The target is adenine phosphoribosyltransferase.

Target sequence: MVASRHVLRDIFSVLNTPSAARDLVSLLESHIHEKCPQVDVFVGLESRGFLFGLPLSTSFFKPFIPIRKKGKLPGKTKEVSFKLEYGEDVFEIQAESIKPGQCVVILDDLLATGGSLKAANELVSSMGGTVGLNLVCIELKDLQGRNNITSPVQSVLQL

Starting minibinder: MSEIEREIAKYKADLKEHKKALAEARKEKARLAKEGTPEAKEALKKVERAMKHHRLMIHFLKKMIASLEEELAEEEGGGGGSEDN

Predicted complex (target, then binder):
């Protein structure tokens, strides 16, 4: 658990260093070109997954769609519940944001146990989307969270 | 050895390996840059990608190690670091 706290702090040390942030975005782009060049839509998890959505959306000229906690998105939404340490949380996505058959890249900053990422995959699938890649900045390999994810997973930094 | 000390040691070993890999990649980049062939240009892209990865890992590991070392010092000094006088 100590490593998880330090990893979260250190992603901001990457983002506050322009050359490191540029390298991070460049590597994210390279993984998409290699593993999911057919991407139709980027989906990012609240809130650090959003940070990568805009640069990638503009680079690939594809929409960015946020997943947020319940109650934060306007209009009709689809929901998924998932377990937290102290109960459950609910993720939402706007109902018509993903069309059936679209290839989706899901973005987040950290893959630890994989609970939130798994929930995002379920939500995208419930809308008829196909998750072509789960792309994260940091993976805590010892927690083996990728084993909870049936679609492809790629990380930039592995601990 | 404490858990924090084990993590620091692990990350220092990883850091050393990435620094070595970055140095090797710099040499390969210099060699490929002299060739100028289409094949060398493609290989150069892969080497530059690897260099970006190693630089980013080095940056990240340095910050992790510094943060853990600071926490370790606070715990060792923190056992008596708050004066109750």
């Amino acid at each position: 658990m100590v490593a998880s706290r330090h990893v979260l702090r250190d992603i901001f040390s990457v983002l506050n260093t322009p050359s490191a942030a540029r390298d991070l975005v460049s590597l994210l782009e390279s993984h998409i070109h290699e593993k999911c060049p057919q991407v139709d839509v980027f989906v990012g998890l609240e809130s650090r997954g959003f940070l990568f959505g805009l640069p990638l959306s503009t680079s690939f000229f594809k929409p960015f769609i946020p997943i947020r906690k319940k109650g934060k998105l306007p209009g009709k939404t689809k929901e998924v519940s998932f377990k937290l340490e102290y109960g459950e949380d609910v993720f939402e996505i706007q109902a018509e944001s993903i069309k059936p058959g679209q290839c989706v890249v899901i973005l987040d900053d950290l893959l630890a146990t994989g609970g939130s990422l798994k929930a995002a995959n379920e939500l995208v699938s419930s809308m008829g989307g196909t998750v072509g890649l789960n792309l994260v900045c940091i993976e805590l390999k010892d927690l083996q969270g990728r084993n909870n994810i049936t679609s492809p997973v790629q990380s930039v930094l592995q601990l | 050895m404490s858990e924090i000390e084990r993590e620091i040691a692990k990350y220092k070993a990883d850091l050393k390996e990435h620094k070595k890999a970055l140095a090797e990649a710099r040499k390969e980049k210099a060699r490929l840059a002299k060739e100028g062939t289409p094949e060398a240009k493609e290989a150069l892209k892969k080497v530059e990608r690897a260099m970006k990865h190693h630089r980013l890992m080095i940056h990240f590991l340095k910050k992790m190690i510094a943060s853990l070392e600071e926490e370790l010092a606070e715990e060792e000094g923190g056992g008596g670091g708050s004066e109750d006088n």

All structures and effects described here are a model's predictions, unverified by experiment.

Round 1 tries Y11M+F60S+E71R, which is predicted to hurt binding. The binder's F60, on its second helix, rests against the target's D10, I138, L157 and L159, a largely greasy patch that little serine only grazes. R71 also forfeits glutamate's salt bridge to target R5 and hydrogen bond to H6, while M11, on the first helix, finds no steady partner.

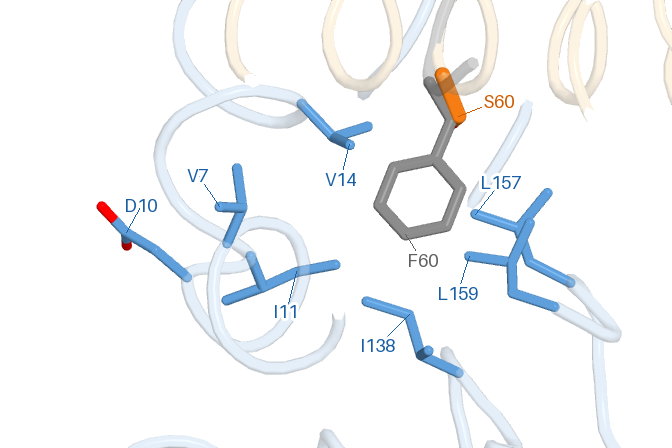
F60S near target D10, I138, L157 and L159, with the old side chain gray, the new one orange and target residues blue. The close-ups each come from a single predicted structure, whose polar contacts are dashed; the description keeps to bonds found in a majority of the models.

With K52S+L56F+L61M, the modelled grip is much looser than before. Binder L56 nestles among target V14, A20, L24 and L157; the bulkier phenylalanine trades A20 and L157 for L27 and V156. S52 hydrogen-bonds to target D23 instead of S26, and M61 makes no lasting contact. The binder's H53 and H59 both lose hydrogen bonds to the target's backbone, suggesting a disturbed fit.

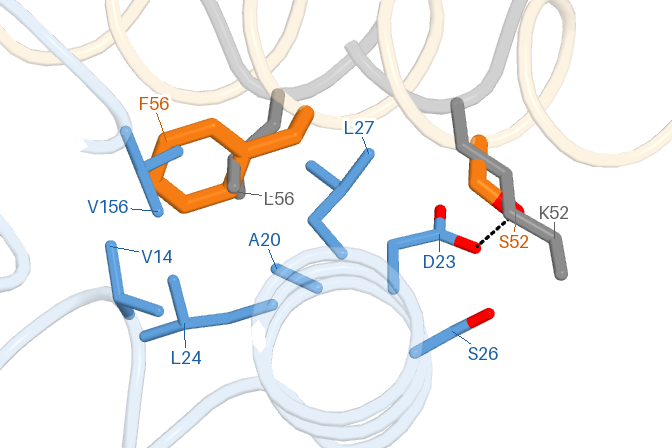
L56F and K52S beside target V14, A20, D23, L24, S26 and L27.

Carrying E7H+F60N, the design is probably a weaker binder than the running best. Binder position 7 has no stable contact either way, but N60 keeps only target L157. A small polar side chain again seems a poor match for this patch.

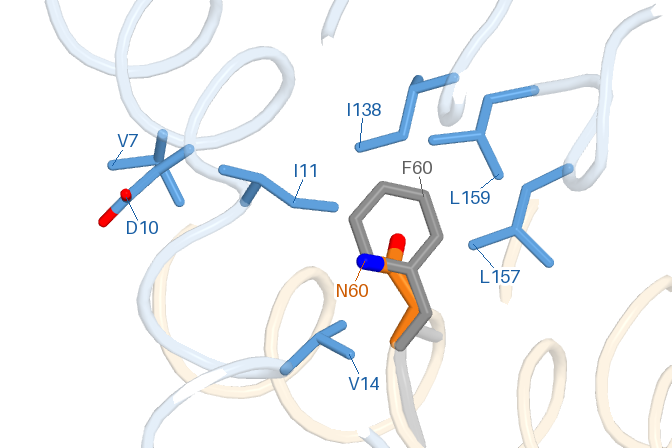
F60N facing target D10, I138, L157 and L159.

The L56R+L61A+K63R changes are predicted to hurt binding badly. The model cannot place this binder reliably, so there are no new contacts to read. Putting a long, charged arginine in leucine's hydrophobic seat is a plausible cause, though not an isolated one.

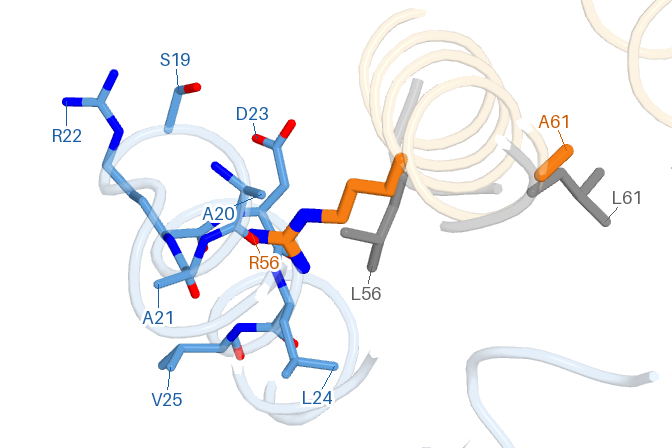
L56R and L61A, laid onto the earlier pose, near target A20, D23 and L24.

The R55Q+L56V+L68A variant's computed grip is about the same as before. Q55 gives up a salt bridge to target D23, the shorter V56 touches only D23 and L157, and A68 lets go of H6. The contacts don't explain why these losses cost so little. The starting design remains the running best.

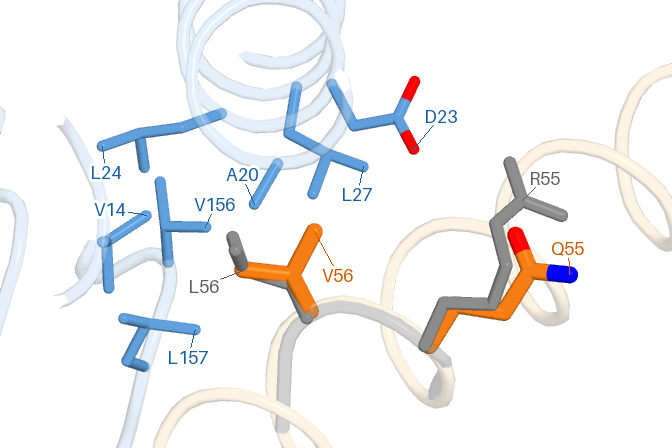
L56V and R55Q near target V14, D23, L24 and L157.

Carrying L56Y+M57V+H59R, the design is probably a far weaker binder, with no trustworthy placement on the target. Tyrosine may crowd leucine's site. The same stretch of helix also loses M57, which leans on target L157, and H59, which hydrogen-bonds to the backbone of S13.

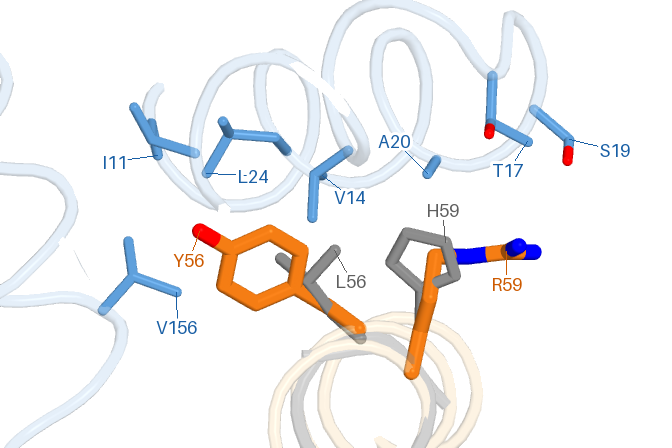
L56Y and H59R near target V14, T17, A20 and L24.

Round 7 makes the L56F+L61F changes, which are expected to hurt binding. F56 again reaches target L27 and V156 at the expense of A20 and L157, and F61 finds no steady partner. The binder shifts, gaining contacts with target V7 and L8 but losing the same backbone hydrogen bonds as in round 2. The repeat suggests that a ring at 56 pushes the helix out of place.

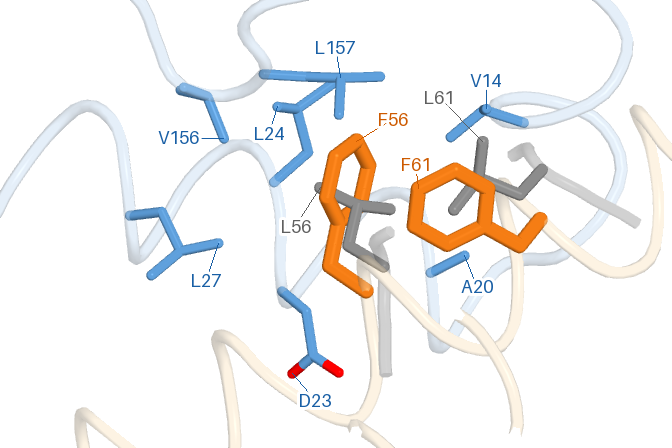
L56F and L61F with target V14, A20, L24, L27, V156 and L157.

With R49L+L56E+L61I, the predicted grip is much looser, and the binder's position becomes uncertain. L49 cannot make arginine's salt bridge to target E34. Glutamate at 56 would bring a negative charge into a greasy site next to the target's acidic D23, probably a further penalty.

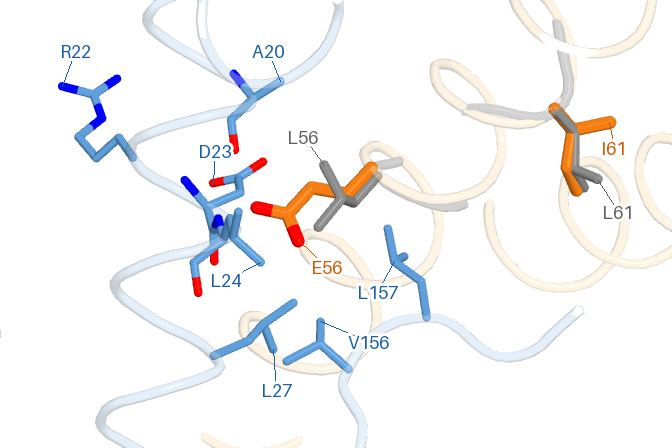
L56E and L61I, laid onto the earlier pose, near target A20, D23, L24 and L157.

Carrying K52D+L56V+K63H, the design is probably much weaker than the running best, and no dependable complex emerges. V56 was tolerated in round 5, so suspicion falls on its companions or the combination. Binder K52 lies along target D23, S26 and L27; aspartate would lack that reach and could repel D23.

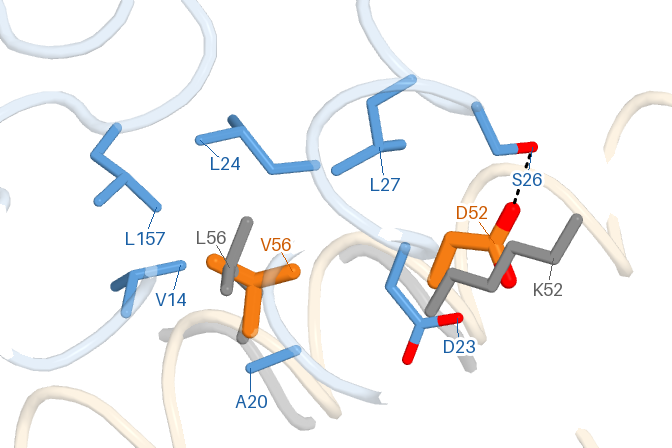
L56V and K52D beside target D23, L24, S26 and L27.

The E7Q+L56D+L68M changes are predicted to hurt binding severely, again leaving the arrangement unresolved. Aspartate at 56 is both short and charged, so it would probably cover little of the target's V14, L24 and L157 while being costly to shield from water.

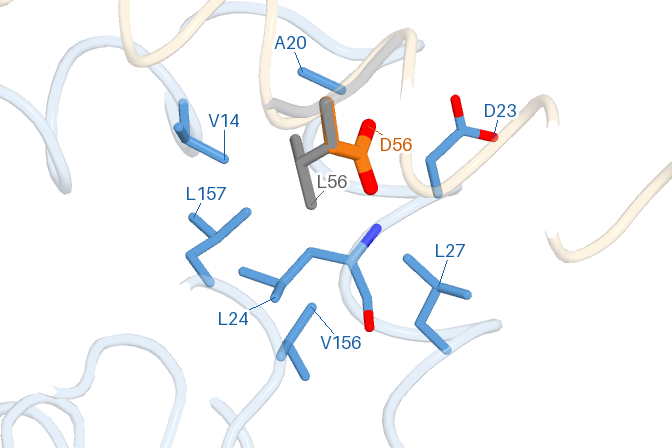
L56D, laid onto the earlier pose, among target V14, A20, D23, L24 and L157.

The E7D+L56V+M57K variant's modelled grip is far looser. D7 stays clear of the target, V56 now meets target D23, L24 and L27, and K57 still touches L157, bringing a charge near a hydrophobic residue. Binder H53 loses its hydrogen bond to the V156 backbone, and F60 slips off L159. Valine at 56 may leave little margin for other disruptions.

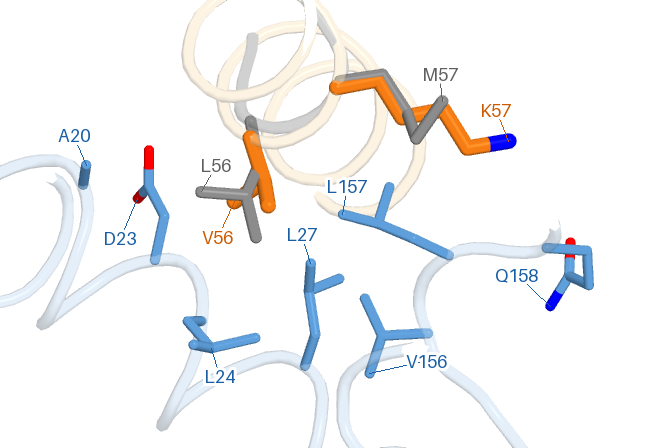
L56V and M57K near target D23, L24, L27 and L157.

Carrying E7F+E71D, the design probably binds about as well as the running best. F7 picks up target A3. The shorter D71 keeps the hydrogen bond to target H6 and moves its salt bridge from R5 to R9, so either acid apparently finds a partner here. Neither change is kept.

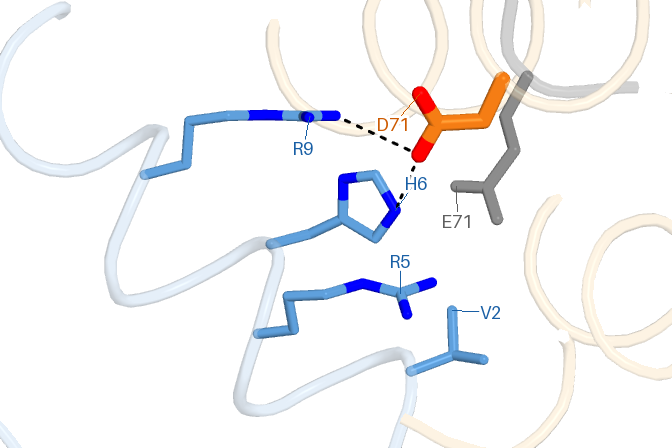
E71D beside target R5, H6 and R9.

In round 13, the E7L+K10R+Y11M changes are predicted to help binding. All sit on the binder's first helix, until now barely involved. R10 forms a salt bridge with target D142 that lysine did not, M11 settles against target L8, and L7 brushes V2 and L8. The gain can't be assigned to any one of them, and all carry forward into the new running best.

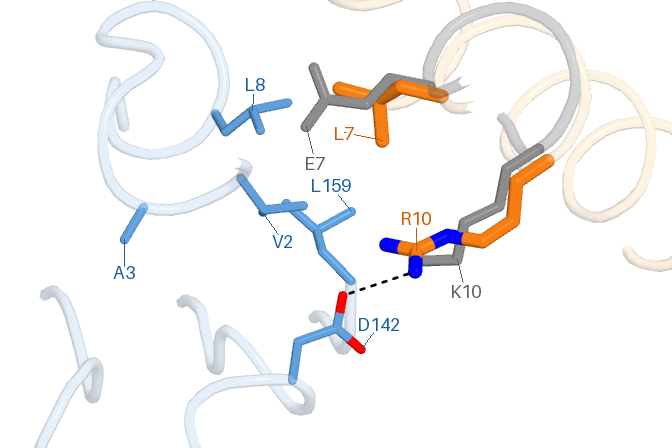
E7L and K10R near target V2, L8 and D142.

With M11Y+F60L+S67G added, the computed grip is tighter than before. The restored Y11 leans on target L159. L60 keeps I138, L157 and L159 and exchanges V14 for D10, which suggests this patch needs a sizable hydrophobic side chain but not a ring. G67 gives up target V7, and its tiny size may let the helix settle, as binder I4 gains a contact with V2. This becomes the running best.

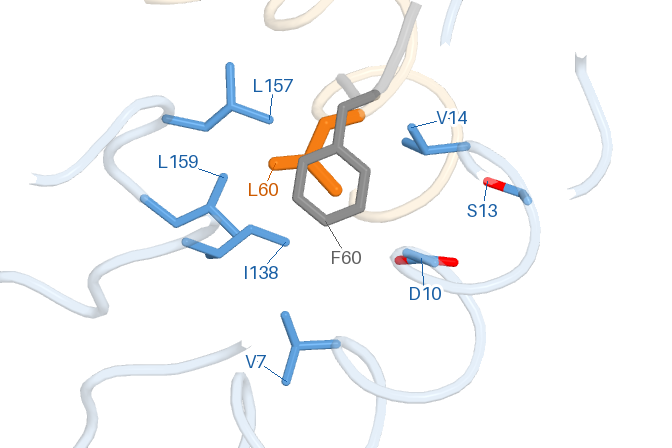
F60L among target D10, V14, I138, L157 and L159.

Carrying I4R+R49L+M64Q, the design is probably no different in strength from the running best. R4 puts a positive charge near target R5. L49 trades polar bonds to target H31 and E34 for contact with L27, and Q64 loses A3 and H6 but adds a hydrogen bond to D10. Gains and losses may cancel, and the changes are dropped.

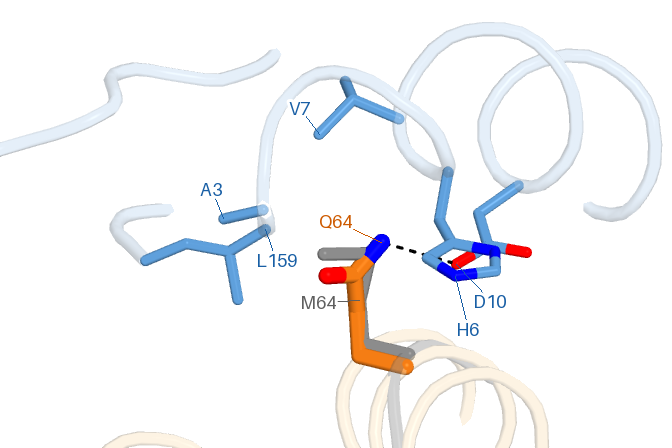
M64Q near target A3, H6, D10 and L159.

The H59M+K63G changes are predicted to help binding. M59 gives up histidine's hydrogen bonds to target S13 but lies against both S13 and V14. G63 sheds lysine's contacts with target D10 and S13, and its backbone hydrogen-bonds to R9. A flexible hydrophobic side chain a turn away from a glycine may allow a snugger fit. Both are kept.

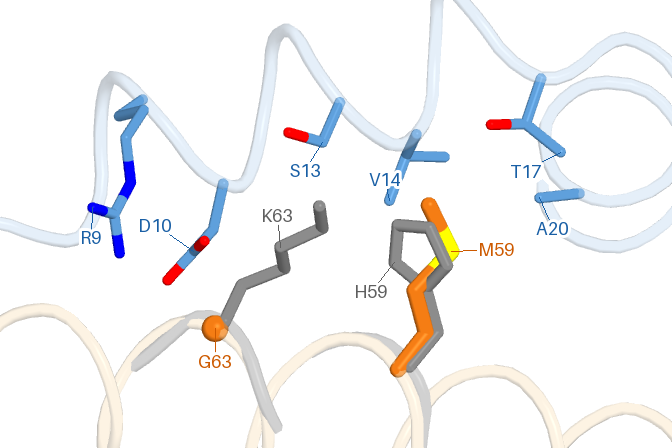
H59M and K63G beside target R9, D10, S13 and V14.

That makes round 16's design the overall best. It carries E7L+K10R+H59M+F60L+K63G+S67G, is confidently placed on the target, and is predicted to bind far better than the start.

Final sequence: MSEIERLIARYKADLKEHKKALAEARKEKARLAKEGTPEAKEALKKVERAMKHHRLMIMLLKGMIAGLEEELAEEEGGGGGSEDN

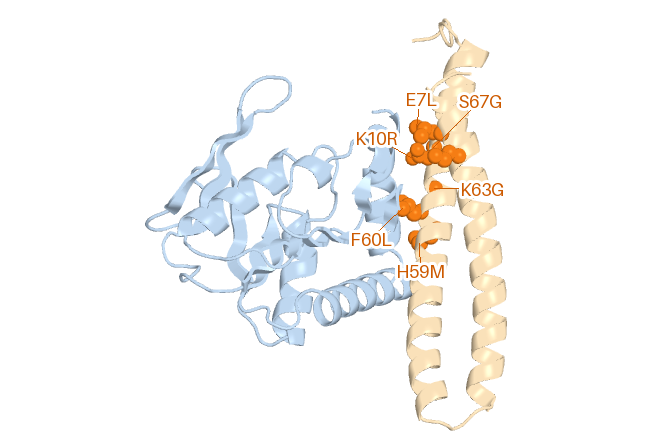
The final complex, with the target pale blue, the binder pale orange and side chains that differ from the start as orange spheres.

The predictions favor a hydrophobic core along the binder's second helix. Position 56 wants leucine against target A20, L24 and L157; no replacement came with an improvement, and valine held level only once. Position 60 suits leucine or phenylalanine against target I138, L157 and L159. Methionines at 57, 59 and 64 extend that surface, and the best design has glycines at 63 and 67, although these were never tested alone.

Around the core, the favored design pairs binder R10 with target D142, R55 with D23 and E71 with R5. Binder K52 hydrogen-bonds to target S26 and H53 to the V156 backbone, while L7 and Y11 on the first helix cover V2 and L159. Positions 49, 55 and 68 appear more forgiving. The predictions argue against charges or rings at 56, small polar residues at 60 and, more tentatively, an acid at 52 or a charge at 57.